# Shaping a nanobody against a bacterial acetyltransferase

The target is a bacterial acetyltransferase, or possibly one domain of it: MISFGDNVHVASNVNFVNHDITCMMFNYMDKEHHYKIRQGEITIGNNVFIGAGSRILYDVTIGDNVIIGAGSLVNKSIPSGTVAAGVPCKVIGSFEEYQRKMVKDEFK

The starting nanobody, numbered sequentially rather than by an antibody scheme, is: QLQLVESGGGLVQAGGSLRLSCTASGSAESMGWFRQGPGKEREFVAYIDLDDGDTYYADSVKGRFTISRDNAKNTLYLQMNSLKSEDTAVYYCAANGRRRTEGEVWGKGTRVTVSS

Predicted complex (target, then binder):
């Protein structure tokens, strides 16, 4: 299940990967065990931007007031109030400071 | 379920120091501190990734605040030095739990007042 809060903007070519089918490969190889599909939820809070080409894995919570940079692999939860990017995705800044810098650059 | 309890807030003179604590009842992938000053939105203060130890600080606190952890006590600290009146706020601990149903968890906050 994928849930979204308010004011969430998802750019092009973003994938939400909410399950893992490696069990098909292992069940072919190993007749003594039965491997099951791994899956989980993705939860996204309020005021979130997810940059183009990002991949969001299951069991991830993205908090409120978050910017995810383009091309990010989000394999862990991202705390509220942050800017995060990369492969794997890591916190690189503050949401409020990013907004403040934009105000300064564009309006004052 | 993951719970966070903050402590260590109080009244301190400008230029002084204070250490906040946040004890977690369980395992987390990351923890951080946020604050909300009078009439302001809640803002990020500091963050630590509990898997690799990476830390990040808001520009307003860099060089003055230090985030750290004691894994044996499951406790996060925020050492606040060279305090300014602008640091007056309710400070909240937050964490992302490791269990898929826990999500982002917040403490109730601890008040810090910096007097001139």
């Amino acid at each position: 299940m994928i849930s979204f809060g308010d004011n969430v903007h998802v750019a092009s070519n973003v994938n939400f990967v909410n399950h893992d089918i490696t069990c098909m490969m292992f069940n072919y190889m190993d007749k003594e065990h039965h491997y099951k599909i791994r899956q989980g939820e993705i939860t996204i809070g309020n005021n979130v931007f997810i940059g183009a080409g990002s991949r969001i894995l299951y069991d991830v919570t993205i908090g409120d007031n978050v910017i995810i940079g383009a091309g990010s692999l989000v394999n862990k939860s991202i705390p509220s109030g942050t800017v995060a990017a990369g492969v794997p995705c890591k916190v690189i800044g503050s949401f409020e400071e990013y907004q403040r810098k934009m105000v300064k650059d564009e309006f004052k | 379920q993951l719970q966070l309890v903050e402590s260590g807030g109080g009244l301190v003179q400008a230029g002084g120091s204070l250490r906040l604590s946040c004890t977690a009842s369980g395992s987390a992938e990351s923890m951080g501190w946020f604050r909300q000053g009078p009439g302001k939105e809640r803002e990020f203060v500091a963050y630590i990734d509990l898997d690799d130890g990476d830390t990040y600080y808001a520009d307003s606190v860099k060089g003055r605040f230090t985030i750290s952890r004691d894994n044996a006590k499951n406790t996060l600290y925020l050492q606040m030095n060279s305090l300014k009146s602008e640091d007056t706020a309710v400070y909240y601990c937050a964490a992302n739990g490791r269990r898929r149903t826990e999500g982002e968890v917040w403490g109730k906050g601890t008040r810090v007042t910096v007097s001139s």

Every structure and every effect on binding described here comes from computation, and none has been measured in an experiment.

## The binder's CDR3 loop

What does Thr101Ser, which takes a methyl group from the binder's CDR3, do? Computed binding stays about the same, so the starting design remains the incumbent, the best design so far and the basis of the next trial. Neither side chain holds a steady contact with the target. The neighbouring binder Arg100 loses its hydrogen bond to the backbone of target Gln39, apparently at little cost.

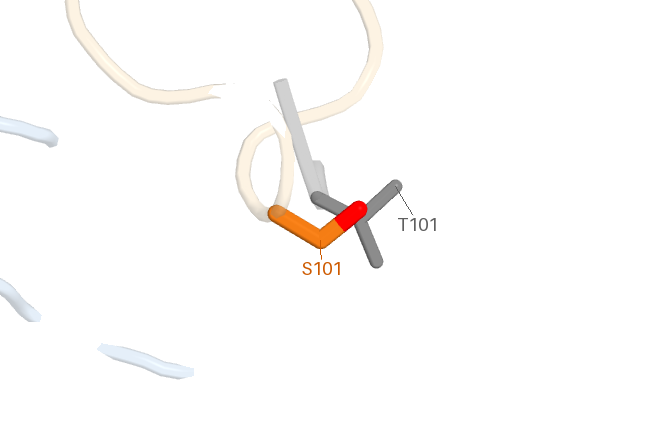
Thr101Ser, with the old side chain gray and the new one orange; target residues, blue in close-ups, are too distant to appear here. Dashes in these pictures mark polar contacts in a single prediction; the text follows the consensus of the predictions, so the two can differ.

And if the same loop trades a charge for a hydrocarbon, with Glu104Leu? Computed binding goes down sharply, and the mutation is dropped. Glu104 rests against target Ser80 and hydrogen bonds to both its side chain and its backbone. Leucine can form neither bond, and the variant cannot be placed on the target with confidence. This design seems to rely on that polar anchor.

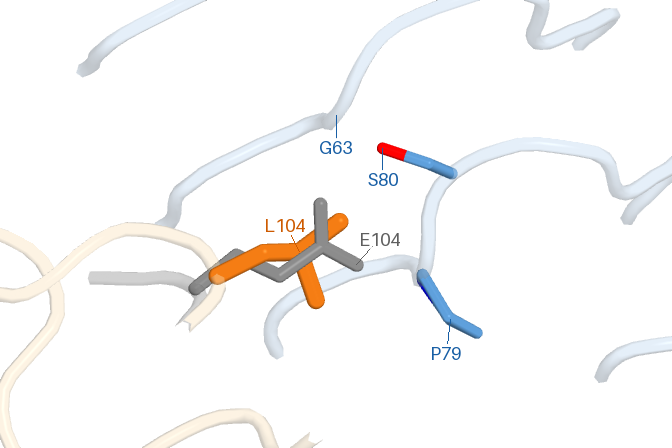
Glu104Leu, overlaid on the incumbent's pose, beside target Gly63, Pro79 and Ser80.

## CDR2 and its flanks

How does the binder respond to Asp51Val in CDR2? The mutation is predicted to weaken binding. Asp51 forms a salt bridge with Lys76 in a target loop, whereas valine finds no lasting partner. Binder Asp52 picks up a bridge to that lysine, but this apparently falls short, as binder Glu29 also loses its packing there and binder Arg100 its bond to target Gln39.

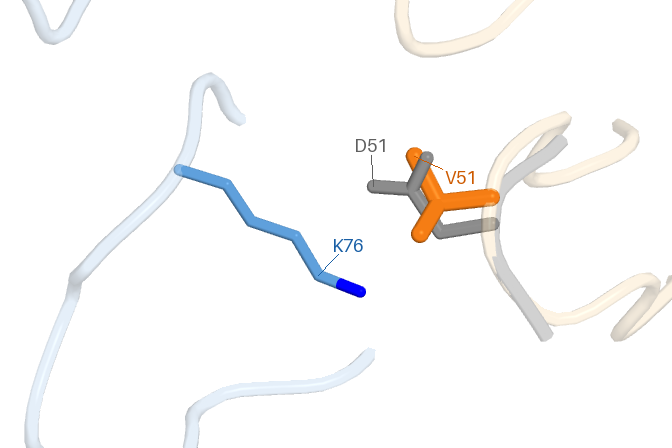
Asp51Val, shown with target Lys76.

What comes of a larger aromatic ring at the far end of CDR2, Tyr56Trp? Computed binding is essentially unchanged, and tyrosine stays. It lies against Val91 and Ile92 in a target strand. Tryptophan keeps those contacts, extends to Gly93 and Ser94, and hydrogen bonds to the Ile92 backbone. Touching more of the target evidently need not improve a design.

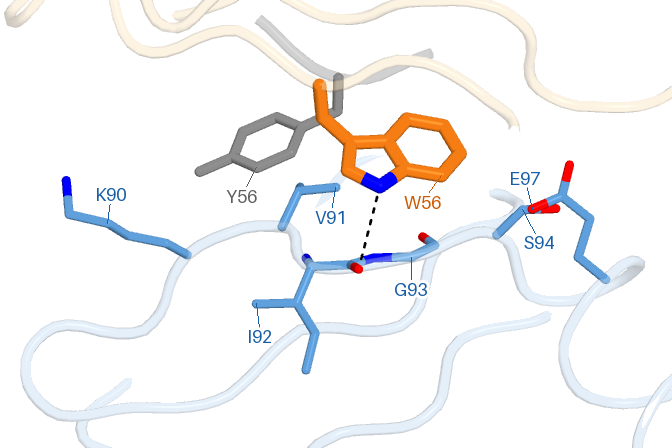
Tyr56Trp beside the target strand from Lys90 to Ser94, with target Glu97.

What about a small amide in the same place, Tyr56Asn? Computed binding goes up, and this variant becomes the incumbent. Asparagine still sits against target Val91 and Ile92, and now hydrogen bonds to the backbone of Val91 and Gly93. An amide can both donate and accept hydrogen bonds, which plausibly suits an exposed strand.

The surroundings change too, and may contribute. Binder Phe44 reaches target Gly93, binder Ser60 makes a backbone hydrogen bond to target Glu97, and binder Glu43 pairs with the target's Arg100. Among the contacts given up is the bridge from binder Asp54 to target Lys90.

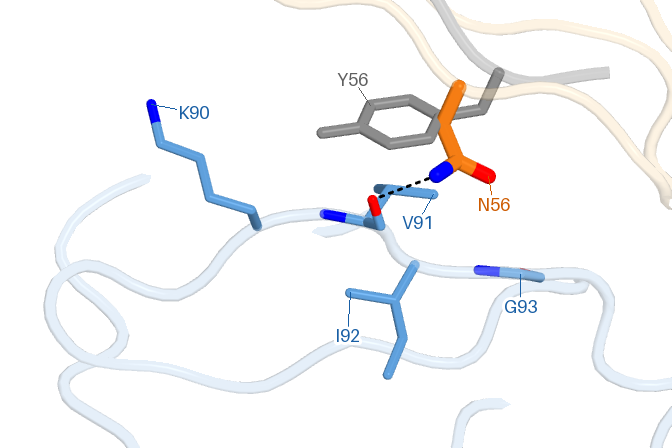
Tyr56Asn alongside target Lys90, Val91, Ile92 and Gly93.

With Asn56 in place, what follows from Asp52Ile in CDR2? It is predicted to weaken binding greatly. The aspartate forms a salt bridge with target Lys90, which isoleucine only grazes. Binder Asp54 recovers its own bridge to Lys90, but binder Glu29 loses its packing against target Lys76, and binder Glu43 its bridge to target Arg100. An acid nearby seems a poor substitute for one at position 52.

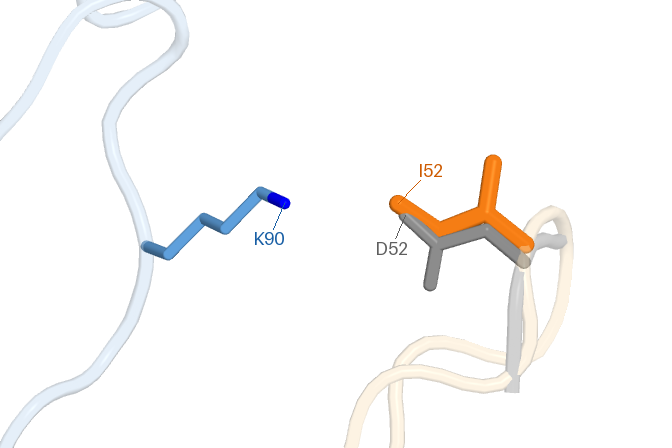
Asp52Ile, shown with target Lys90.

Does Tyr47Phe, which removes a hydroxyl at the start of CDR2, make a difference? Computed binding holds level, and the incumbent keeps its tyrosine. Either ring lies against target Pro79 and Val91, so the useful part of this residue is probably its flat, nonpolar face.

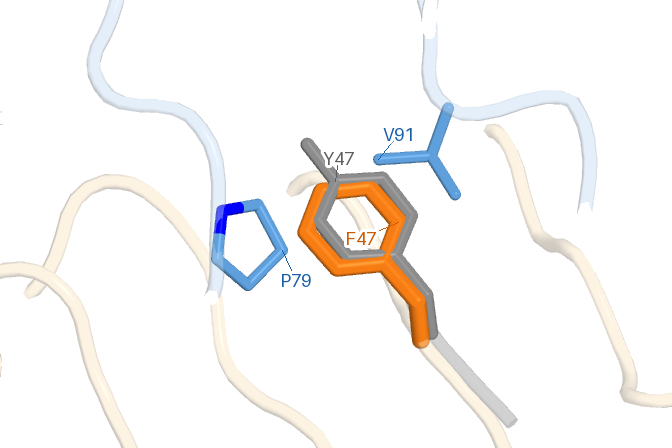
Tyr47Phe next to target Pro79 and Val91.

Suppose CDR2 takes on bulk through Asp49Trp: what then? Computed binding goes down steeply. The aspartate makes a salt bridge to target Lys76, and with tryptophan no reliable bound arrangement emerges. Lost charge, crowding or both could be responsible, and this trial cannot separate them.

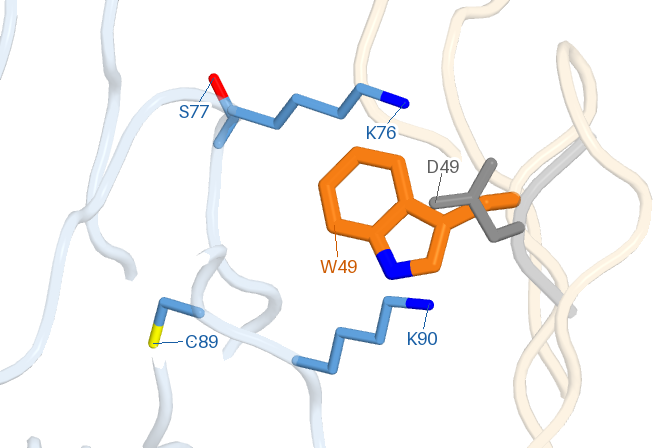
Asp49Trp among target Lys76, Ser77, Cys89 and Lys90.

How does an extra acid in this region, Tyr47Asp, fare? It is predicted to weaken binding by a wide margin. Aspartate still touches target Val91 but no longer reaches Pro79. Binder Asn56 also loses its packing against target Ile92 and its bond to Gly93, although binder Asp54 regains target Lys90. Since phenylalanine is tolerated, the ring likely both covers a nonpolar patch and helps keep Asn56 seated.

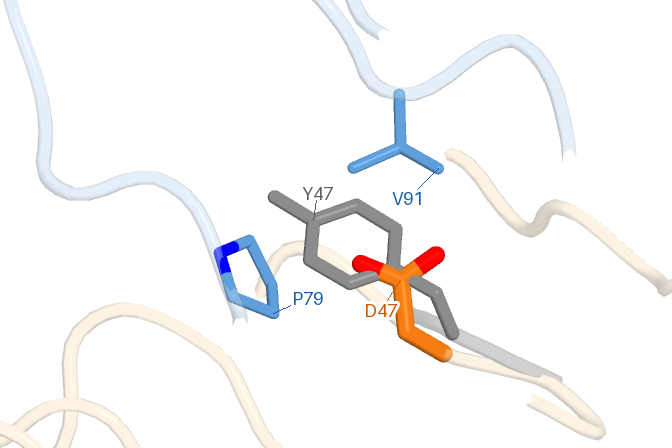
Tyr47Asp next to target Pro79 and Val91.

What does reversing a charge with Asp49Lys do? Computed binding goes far down, and the model finds no convincing placement for the binder. A positive side chain now stands where an acid paired with target Lys76, with target Lys90 also close by. Repulsion is a reasonable inference, although lysine's greater length may matter too.

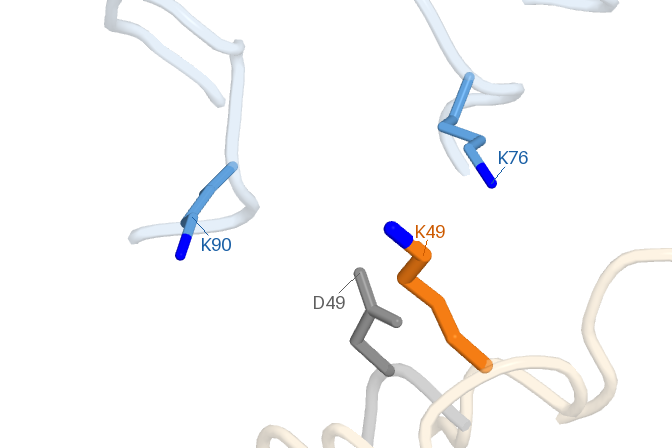
Asp49Lys, shown with target Lys76 and Lys90.

## Around target Lys76

Over in the binder's CDR1, does Glu29Asp matter, keeping the charge but shortening the side chain? It does: computed binding goes down. In this incumbent, Glu29 lies along target Lys76 and hydrogen bonds to Ser77. Aspartate loses that bond and scarcely meets the lysine, which suggests that this pose calls for glutamate's reach.

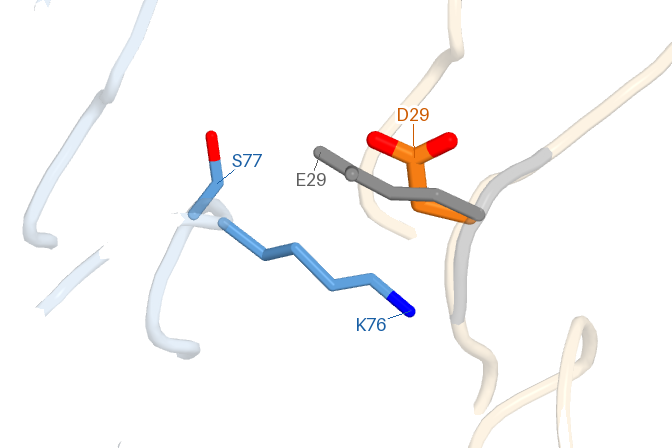
Glu29Asp near target Lys76 and Ser77.

Back in CDR2, what is the effect of Asp51Trp? The mutation is predicted to weaken binding severely. It removes a salt bridge to target Lys76 and leaves the binder's position uncertain. Valine also removed this charge and did less harm, so bulk may add to the cost, though valine was tried in an earlier incumbent.

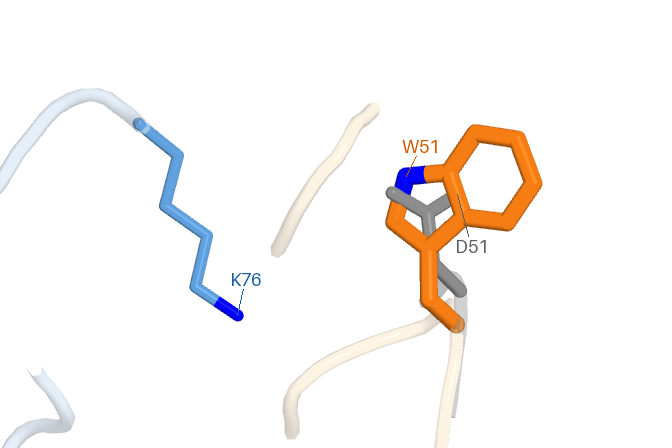
Asp51Trp, shown with target Lys76.

What if the shape stays and the charge goes, as in Asp49Asn? Computed binding goes down, though less than with tryptophan or lysine here. The salt bridge to target Lys76 dwindles to a glancing contact, while binder Asp54 regains its bridge to target Lys90. Together, the mutations at position 49 suggest that the negative charge itself matters, and that a large or positive replacement adds a further penalty.

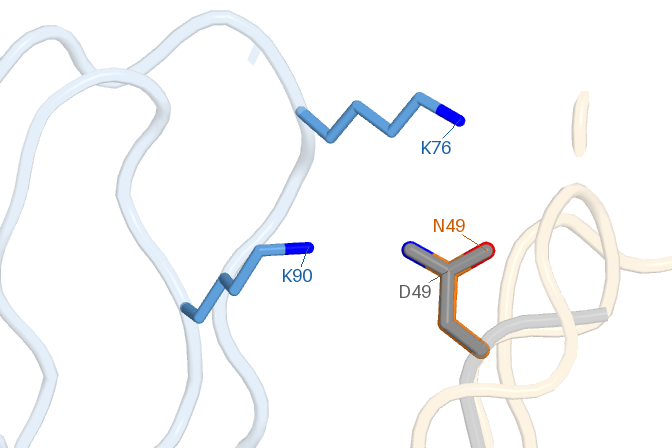
Asp49Asn, shown with target Lys76 and Lys90.

## CDR3 and the target's loops

What happens when the binder's CDR3 exchanges a positive charge for a ring, with Arg100Tyr? Computed binding hardly moves, and arginine stays. Both side chains lean on target Asp59, and tyrosine also touches target Glu41. The arginine makes no salt bridge here, which may be why its charge is dispensable.

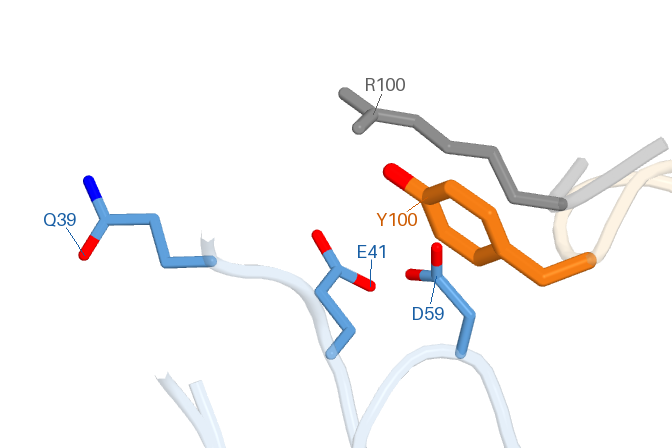
Binder Arg100Tyr with target Gln39, Glu41 and Asp59.

What does Glu104Leu do when tried on the incumbent that carries Asn56? Computed binding goes up sharply, and the double mutant becomes the incumbent. The hydrogen bonds to target Ser80 disappear, leucine rests against Pro79, and the binder shifts on the target. Framework residue Phe34 now meets target Pro79 and Thr82, and binder Glu29 gains a salt bridge to target Lys76. Binder Tyr47 leaves Pro79, and binder Glu43 loses its packing against target Glu96 and its bridge to target Arg100.

Leucine and Phe34 plausibly give the proline a better nonpolar setting. Yet the same mutation was very damaging in the starting design, and the two backgrounds differ only at position 56. Perhaps Asn56 holds the target strand in a way that lets the binder release Ser80 and resettle.

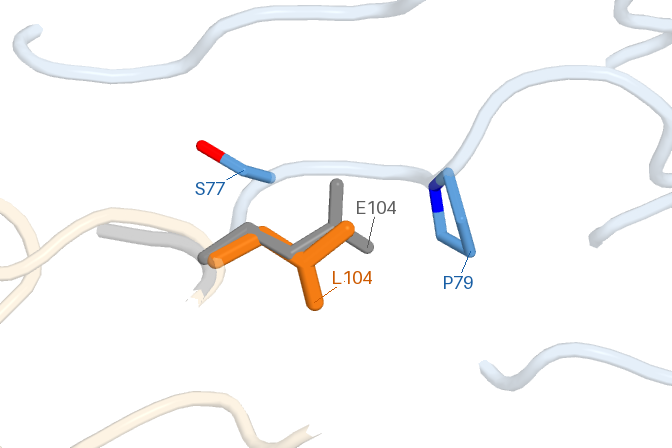
Glu104Leu near target Ser77 and Pro79, with the preceding binder overlaid on the variant's pose.

How does another leucine in CDR3, Asn96Leu, turn out? It is predicted to weaken binding greatly, and no dependable complex is found. Asn96 lies against target Lys76 and hydrogen bonds to the backbone of Ser77. Leucine is similar in size but has no polar group, so the loss of that bond is a likely cause.

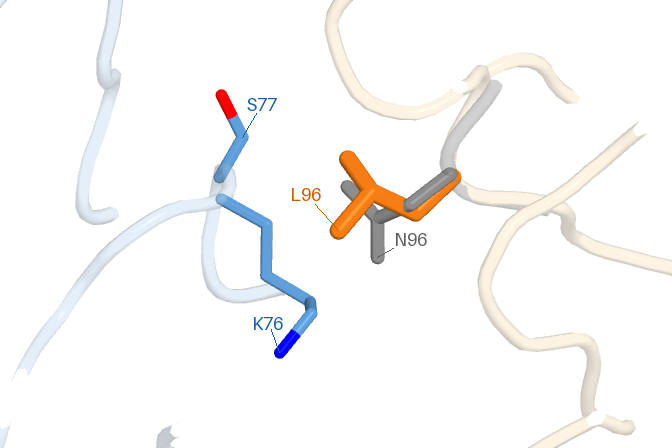
Asn96Leu, overlaid on the incumbent's pose, beside target Lys76 and Ser77.

## Across the three binder loops

What does Glu29Asp in CDR1 do now that the pose has shifted? Computed binding is about the same, and glutamate is retained. Either acid lies against target Lys76 and forms a salt bridge with it. The shorter side chain was costly earlier, so the length needed here appears to depend on how the binder sits.

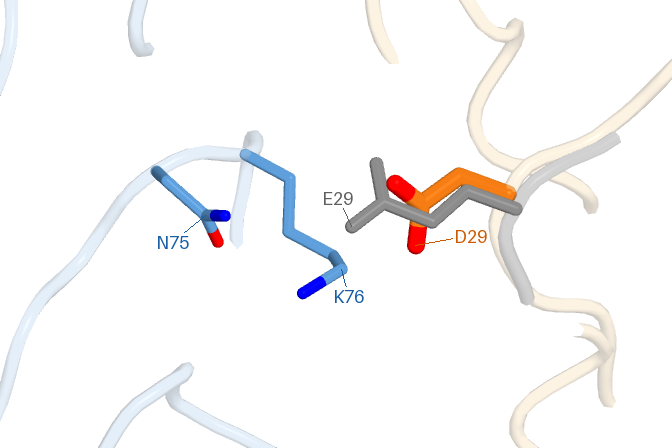
Glu29Asp near target Asn75 and Lys76.

And Tyr47Leu, which puts a branched hydrocarbon at the start of CDR2? Computed binding goes down a long way. The incumbent's tyrosine lies against target Lys90 and Val91, while the leucine variant has no trustworthy bound pose. With phenylalanine tolerated and aspartate harmful in the earlier pose, this points to a need for an aromatic ring, beyond nonpolar character alone.

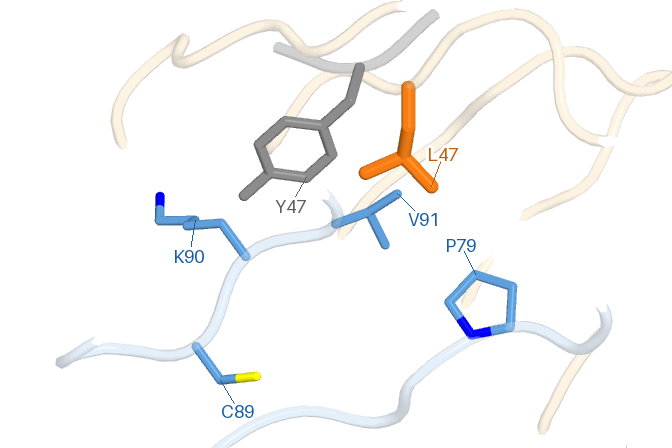
Tyr47Leu among target Pro79, Cys89, Lys90 and Val91.

What results from giving a CDR3 glycine a large side chain, Gly103Tyr? The mutation is predicted to weaken binding markedly, and the incumbent stands. Glycine only brushes target Ser77. Tyrosine spreads over target Thr61, Gly63, Ser77, Ile78 and Pro79, and hydrogen bonds to the backbone of Gly63, Ile78 and Ser80.

The binder also moves. Its Asp49 and Asp51 gain salt bridges to target Lys76, but its Glu29 loses one, its Asn96 stops packing there, and its Asp59 no longer rests on target Glu97. These contacts do not explain so large a loss, though strain from replacing a flexible glycine is possible.

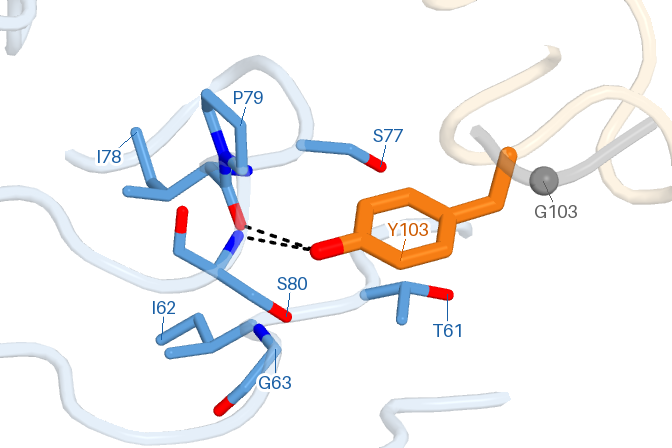
Gly103Tyr near target Thr61 to Gly63 and Ser77 to Ser80, with the incumbent overlaid on the variant's pose.

## The interface as a whole

The best design carries Tyr56Asn and Glu104Leu, and its computed binding is far stronger than that of the start: QLQLVESGGGLVQAGGSLRLSCTASGSAESMGWFRQGPGKEREFVAYIDLDDGDTNYADSVKGRFTISRDNAKNTLYLQMNSLKSEDTAVYYCAANGRRRTEGLVWGKGTRVTVSS

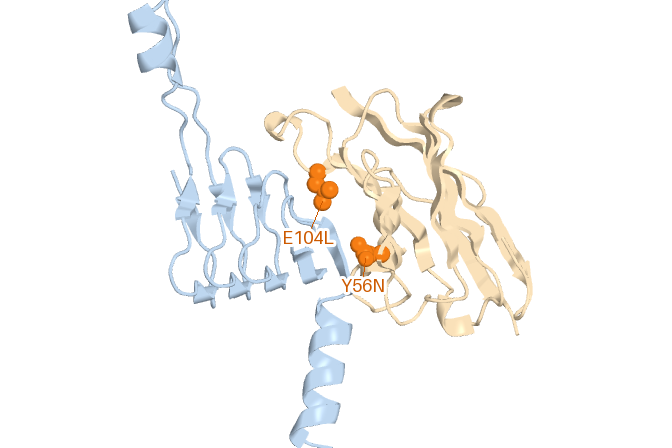
The whole complex, with the target pale blue, the binder pale orange and the side chains from Tyr56Asn and Glu104Leu as orange spheres.

So what does this target want from a binder? The predictions favor acids facing its Lys76 and Lys90. In the confidently modelled final complex, binder Glu29 pairs with Lys76, while binder Asp49, Asp52 and Asp54 pair with Lys90. Asp49 has thus changed partners, having bridged to Lys76 earlier, as Asp51 did.

They also favor small amides against exposed backbone, with binder Asn56 bonding to target Val91 and binder Asn96 to target Ser77. Across target Pro79, Thr82 and Val91, they favor nonpolar cover: an aromatic ring at binder position 47, the framework's Phe34 and Phe44 (neither tested by mutation), and Leu104, provided Asn56 is present. Binder positions 100 and 101 tolerate the mutations tried.

The predictions argue against removing the acids at binder positions 49, 51 and 52, losing the ring at 47, making 96 nonpolar or putting a bulky residue at 103. Extra contacts alone do not ensure stronger computed binding, and a mutation's predicted effect can reverse once another part of the interface changes.